Engineer: The design is a 71-residue minibinder against the Ig-like C1-type domain of mouse Selection and upkeep of intraepithelial T-cells protein 6.

Target sequence: ATSSDIQILMHPPNSTGVRLECHSGGWFPQPHMEWRDSKGEYIPATSKSHSQDENEFFNMTMDLFIKSNSYWSAACYIQNFVTHQEESIS

Starting design: GDDDEEKEWYVQRKGRRYDPDNPDVDTLLATVMYLRMTDKEAEEFLEEEREKAYEDDGYYPPEVDAVKVVQ

This is the structural model for those sequences.
């Protein structure tokens, strides 16, 4: 299913680092979700959670804390299988 | 002058990507970057980022936005 939106909320940095939240809704079934750095390498999330709305779509949330106060980049990736059941699966 | 001063920028890019390693998956992404740039450098960076995002995301025009942090 096609997602409707993805958002990253950044909390104000402090002396220990910065906290990011990634939010995305409208998924079915529940998607895979992860953080990656600028090189595409996996970054372990601080936490992950989800909820389902009345239409049974999944709303995903995932947090990351970055300990650096220099340049940084973080990407929230969300993935699921879409559409390939229309091809010769059987 | 003031326009030579580096400022803090948060740049967000959103897009949808085809992943050649996982052709059966639909991937949605959002990236946040923390950068220190002058206003001129930020304009150039955003133009380059929008061009790269258009090439990368093909089927869905990417969104690239920047927020300048005022001291």

How does it sit?

Analyst: All structures and binding changes here are computed predictions, not experimental observations. The binder's second strand pairs with a target strand: binder Asp26, Leu28, Ala30, Val32 and Tyr34 form backbone hydrogen bonds with target Asn80, Ile78, Cys76, Ala74 and Trp72, respectively. At the strand's end, binder Arg36 rests against target Tyr71. From the binder's first strand, Tyr10 meets target Met10 and Trp72, and Lys14 forms a salt bridge with target Asp5.

Engineer: What does the binder mutation Y34F do?

Analyst: Computed binding stays about level, so the starting design remains the parent, the best so far. Without the hydroxyl, the ring no longer lies against target Ser70, Tyr71 and Trp72, but the backbone bond to Trp72 survives.

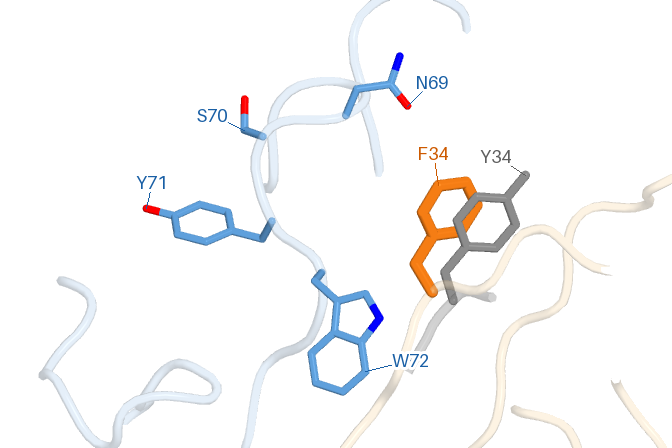
Y34F near target Ser70, Tyr71 and Trp72, with the old side chain gray, the new one orange and target residues blue. These views use one predicted model apiece and draw its polar contacts as dashes; a bond that most other predictions lack is treated as absent in the text.

Engineer: And L29M with Y34V?

Analyst: The calculation favors neither this mutant nor the parent, which stays. Binder Met29 covers target Tyr77 as leucine did. The smaller Val34 gives up target Ser70 and Tyr71 but holds Trp72, suggesting that a ring is dispensable here.

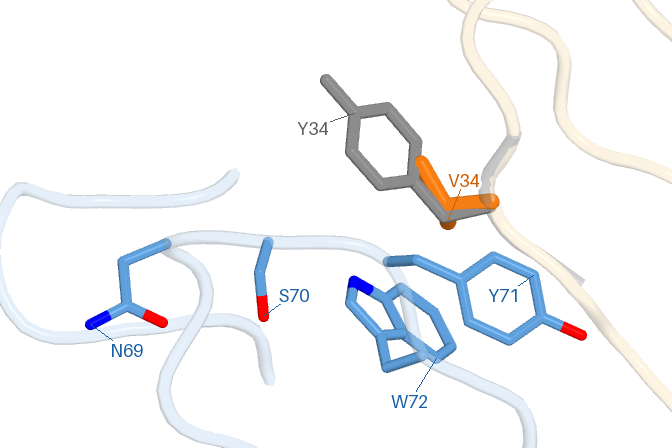
Y34V beside target Ser70, Tyr71 and Trp72.

Engineer: How does R36L fare?

Analyst: Computed binding goes down sharply, and the mutation is dropped. Binder Arg36 lay against target Tyr71; with leucine, the binder has no reliable placement at all. This end of the strand may need a long side chain with a polar tip.

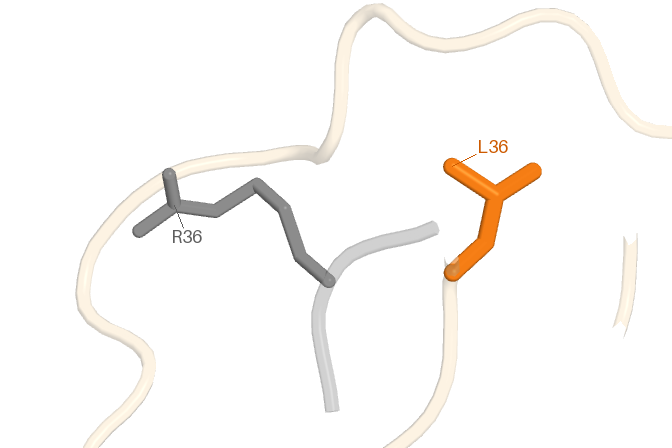
R36L, with the old binder laid onto the new pose and no target residue close enough to draw.

Engineer: What about Y10W, P23T, V25A and L28Y together?

Analyst: The modelled interface is about as good as before, so none is kept. Binder Trp10 retains target Met10 but loses Trp72, and Ala25 retains target Gln79 but loses Phe81. In possible compensation, binder Tyr28 reaches target Ser3, and the loop backbone at Thr23 bonds to target His84.

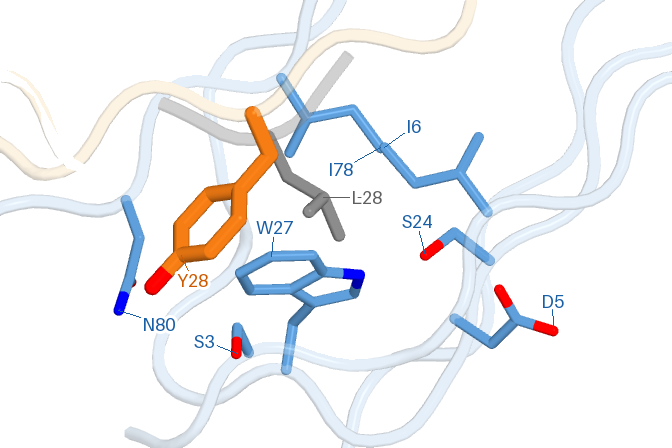
L28Y among target Ser3, Trp27 and Ile78.

Engineer: What happens with K14E and L28G?

Analyst: This mutant is predicted to bind about as tightly, and the parent stands. Reversing the charge removes the salt bridge to target Asp5, while glycine gives up side-chain contact with target Trp27. Binder Glu14 and Gly15 make new hydrogen bonds along target Ser4 to Ile6, which may offset those losses.

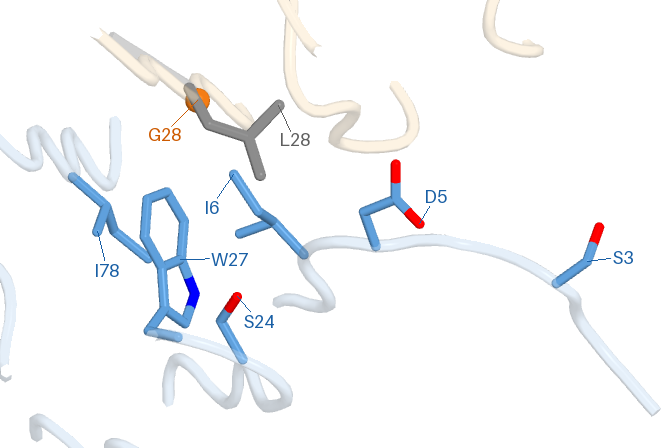
L28G near target Ile6, Trp27 and Ile78.

Engineer: And K14D with V25N?

Analyst: Computed binding hardly moves, and neither carries forward. Binder Asp14 loses lysine's hold on target Asp5 and Ile6, while Asn25 leaves target Gln79 and bonds to the backbone of target Val82. Again, the salt bridge looks replaceable.

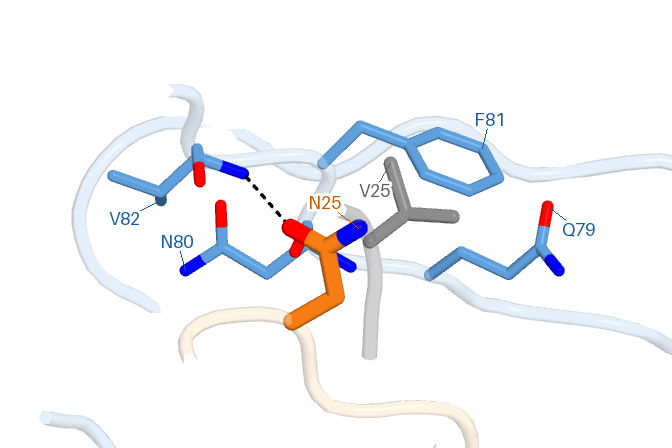
V25N beside target Gln79, Asn80, Phe81 and Val82.

Engineer: What comes of K14R, P23S, T31Y and V32I?

Analyst: The set is strongly disfavored by the calculation and is discarded. No dependable binding pose remains. Binder Thr31 sat against target Ala75, and Val32 against target Ile8 and Trp72. Larger side chains might crowd the paired strands, but no single mutation can be blamed.

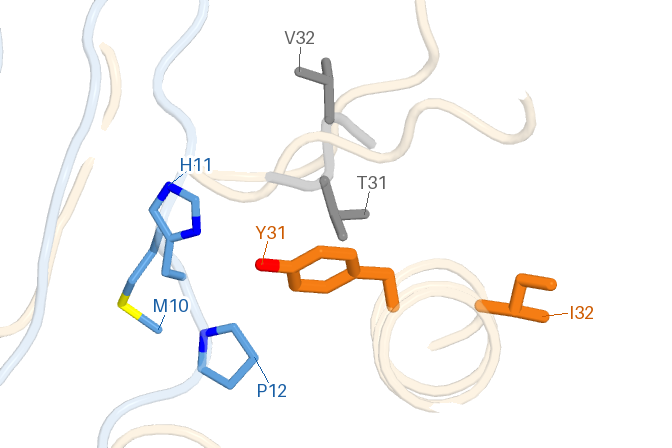
T31Y and V32I, with the old binder laid onto the new pose, near target Met10, His11 and Pro12.

Engineer: How about L29E?

Analyst: Computed binding goes up, and this mutant becomes the parent. Leucine simply lay against target Tyr77; glutamate keeps that contact and adds a hydrogen bond. Tyrosine offers both a ring and a hydroxyl, so a carbon stem ending in a hydrogen-bond acceptor plausibly suits it.

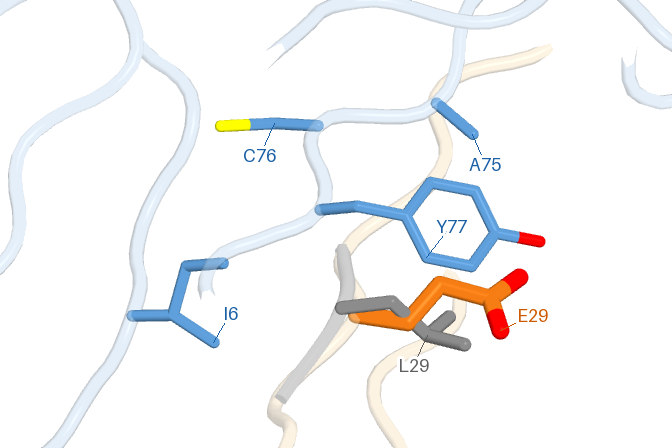
L29E beside target Ala75, Cys76 and Tyr77.

Engineer: What does Y34F do on this parent?

Analyst: It is neither favored nor disfavored, and is left out. The ring trades target Ser70 for Tyr71 and keeps Trp72, so the hydroxyl appears to contribute little.

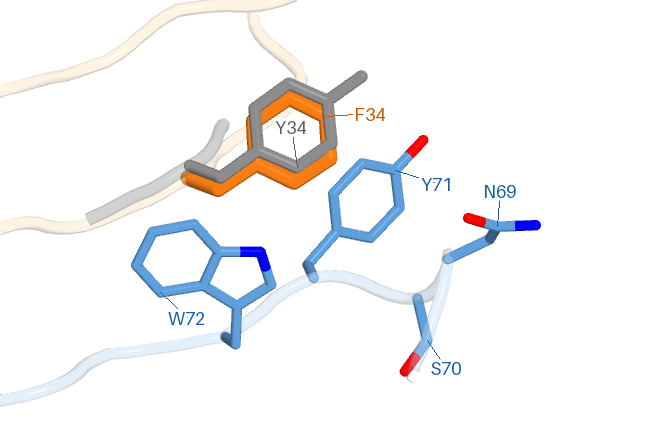
Y34F with target Ser70, Tyr71 and Trp72.

Engineer: And R17E?

Analyst: Predicted binding is essentially unchanged, so binder Arg17 stays. With either charge, this first-strand residue only grazes target Tyr77, probably too lightly to matter.

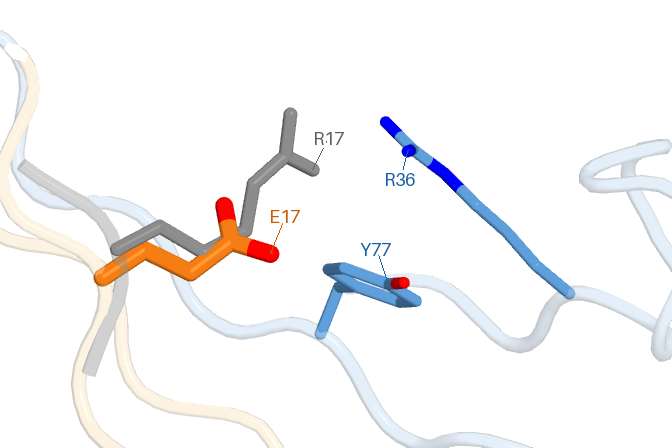
R17E near the target's Arg36 and Tyr77.

Engineer: What about R16H, L28Y, E29Q and A30L?

Analyst: The modelled interface neither improves nor deteriorates appreciably, and the parent is retained. Binder Gln29 preserves the hydrogen bond to target Tyr77 without a charge, and Leu30 adds target Gln7. Tyr28 keeps target Trp27 but exchanges Ser4, Asp5 and Ile6 for Ser3, while binder His16 makes no lasting contact.

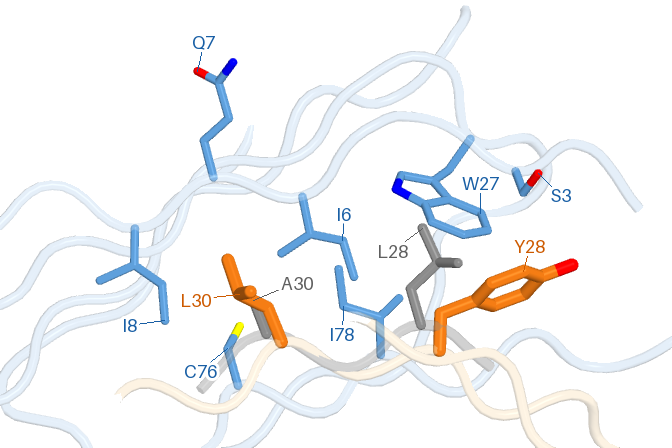
L28Y and A30L among target Ser3, Ile6, Gln7, Ile8 and Trp27.

Engineer: How do D26E and T27I fare?

Analyst: Computed binding holds steady, and neither is adopted. Binder Glu26 keeps the backbone pairing with target Asn80. Ile27 settles against target Tyr77, which threonine only brushed, but binder Val25 and Leu28 lose contact with target Gln79 and Ile6, respectively.

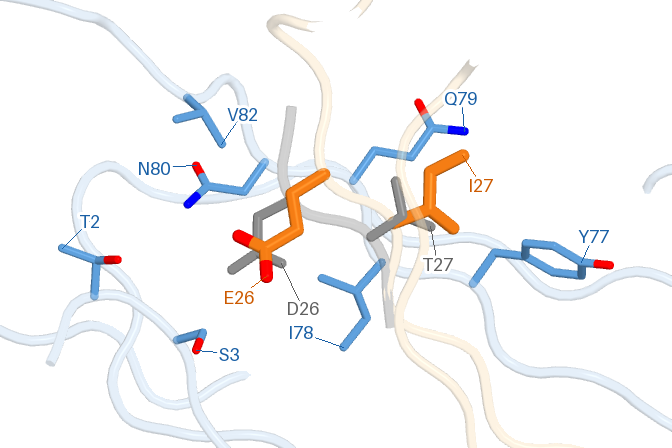
D26E and T27I near target Ser3, Tyr77, Gln79 and Asn80.

Engineer: And K14R alone?

Analyst: The calculation has no real preference, so the parent stays. Arginine keeps lysine's hydrogen bond to the backbone of target Ile6 and also reaches that of Ser4. Being tolerated here, it is unlikely to explain the earlier loss of pose by itself.

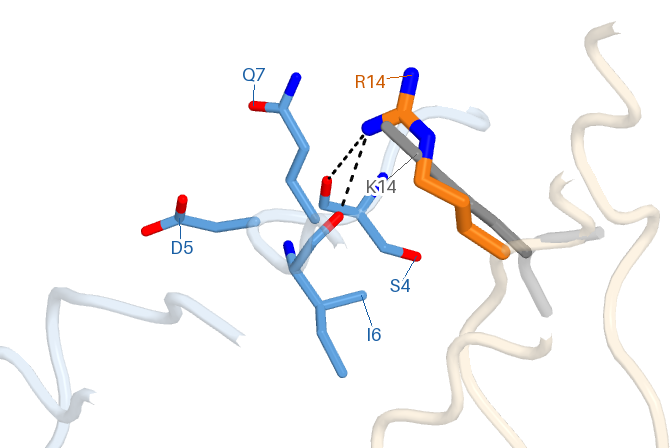
K14R alongside target Ser4, Asp5, Ile6 and Gln7.

Engineer: What does D26E do together with Y34F?

Analyst: The modelled interface improves, and both join Glu29 in the new parent. Binder Glu26, one carbon longer than aspartate, gains a hydrogen bond to target Ser3 and further bonding to Asn80. Phe34 shifts from target Ser70 to Tyr71. The extra reach may help, but Y34F alone and D26E with T27I were both neutral, so credit belongs to the pair.

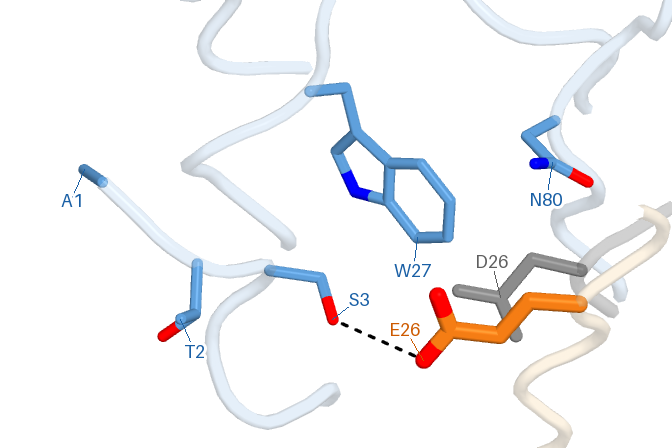
D26E near target Ser3, Trp27 and Asn80.

Engineer: What about L28Q with E29V?

Analyst: This mutant is predicted to bind much like the parent and is not kept. Binder Gln28 stays against target Ile6 and Trp27 and hydrogen-bonds to Ser3 and the Ile6 backbone. Val29 leans on target Tyr77, whereas Glu29 only skims the target in this parent, so its earlier hydrogen bond is not a fixture.

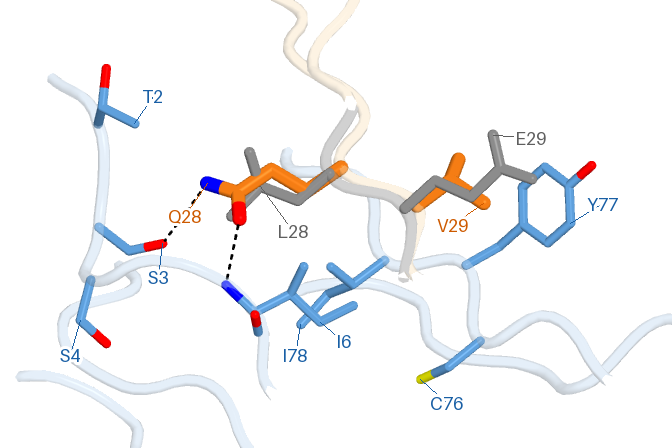
L28Q and E29V among target Ser3, Ile6, Tyr77 and Ile78.

Engineer: And R36L on this parent?

Analyst: It is predicted to bind more weakly, so binder Arg36 remains. Leucine still touches target Tyr71 and bonds to it through the backbone, but arginine's side-chain hydrogen bond is gone. That may contribute, although the starting design lacked this bond and also suffered from the mutation.

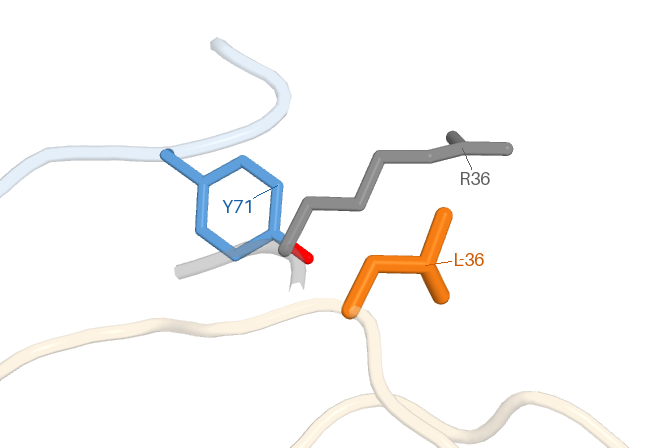
R36L beside target Tyr71.

Engineer: What happens with Y10L, K14R, D39E and P61S?

Analyst: Computed binding goes up slightly, and all four enter the parent. Binder Leu10 keeps target Met10 but releases Trp72, and Arg14 holds target Ile6 as lysine did. In the binder's helix, position 39 still has no stable contact, while loop residue Ser61 now just brushes target Ser3. Binder Gln12 gains a hold on target Ile8, but the contacts single out no mutation as the cause.

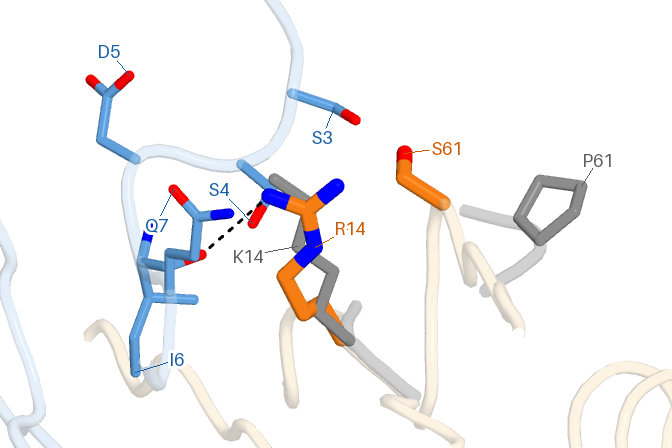
K14R and P61S near target Ser3, Asp5 and Ile6.

Engineer: How about T27I alone?

Analyst: Computed binding is about the same, so binder Thr27 stays. Isoleucine replaces a hydrogen bond to target Gln79 with nonpolar contact against Tyr77 and Gln79, apparently an even trade.

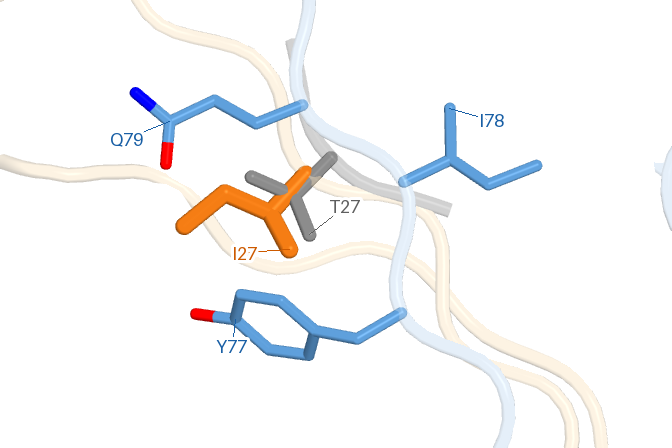
T27I beside target Tyr77, Ile78 and Gln79.

Engineer: Which design comes out best overall?

Analyst: The one carrying Y10L, K14R, D26E, L29E, Y34F, D39E and P61S. It is predicted to bind far more tightly than the starting design, with moderate confidence in the modelled interface.

Final sequence: GDDDEEKEWLVQRRGRRYDPDNPDVETLEATVMFLRMTEKEAEEFLEEEREKAYEDDGYYSPEVDAVKVVQ

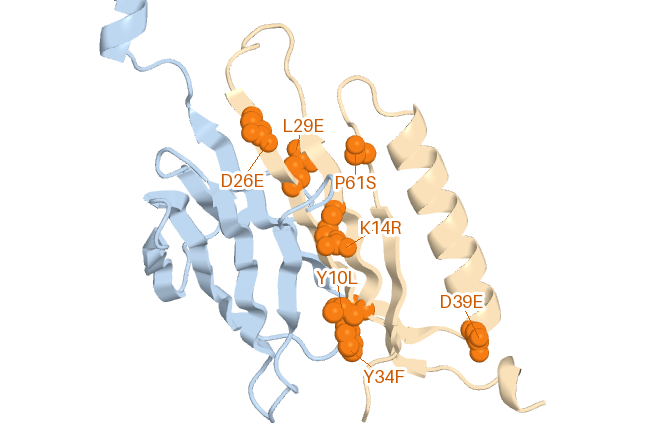
The final complex, with the target pale blue, the binder pale orange and side chains that differ from the start as orange spheres.

Engineer: So what does this target want from a binder?

Analyst: The predictions favor a strand whose backbone, at binder positions 26, 28, 30, 32 and 34, pairs with the target from Asn80 to Trp72. Nonpolar side chains back it up: binder Leu28, Ala30 and Val32 cover target Trp27, Ile6, Ile8 and Trp72, and binder Leu10 covers target Met10. Positions 28 and 34 appear to tolerate a range of sizes.

They also favor long polar side chains along that strand: Glu29 beside target Tyr77, Glu26 near target Ser3 and Asn80 when accompanied by Phe34, and Arg36 against target Tyr71. Lysine or arginine at binder position 14 can engage the backbone of target Ile6, with no evident need for a salt bridge.

The calculation argues against leucine at position 36 and, less certainly, against enlarging positions 31 and 32 together, which was tried only alongside other mutations. Contacts gained in one place often come with losses in another, so a mutation is best judged across the whole modelled interface.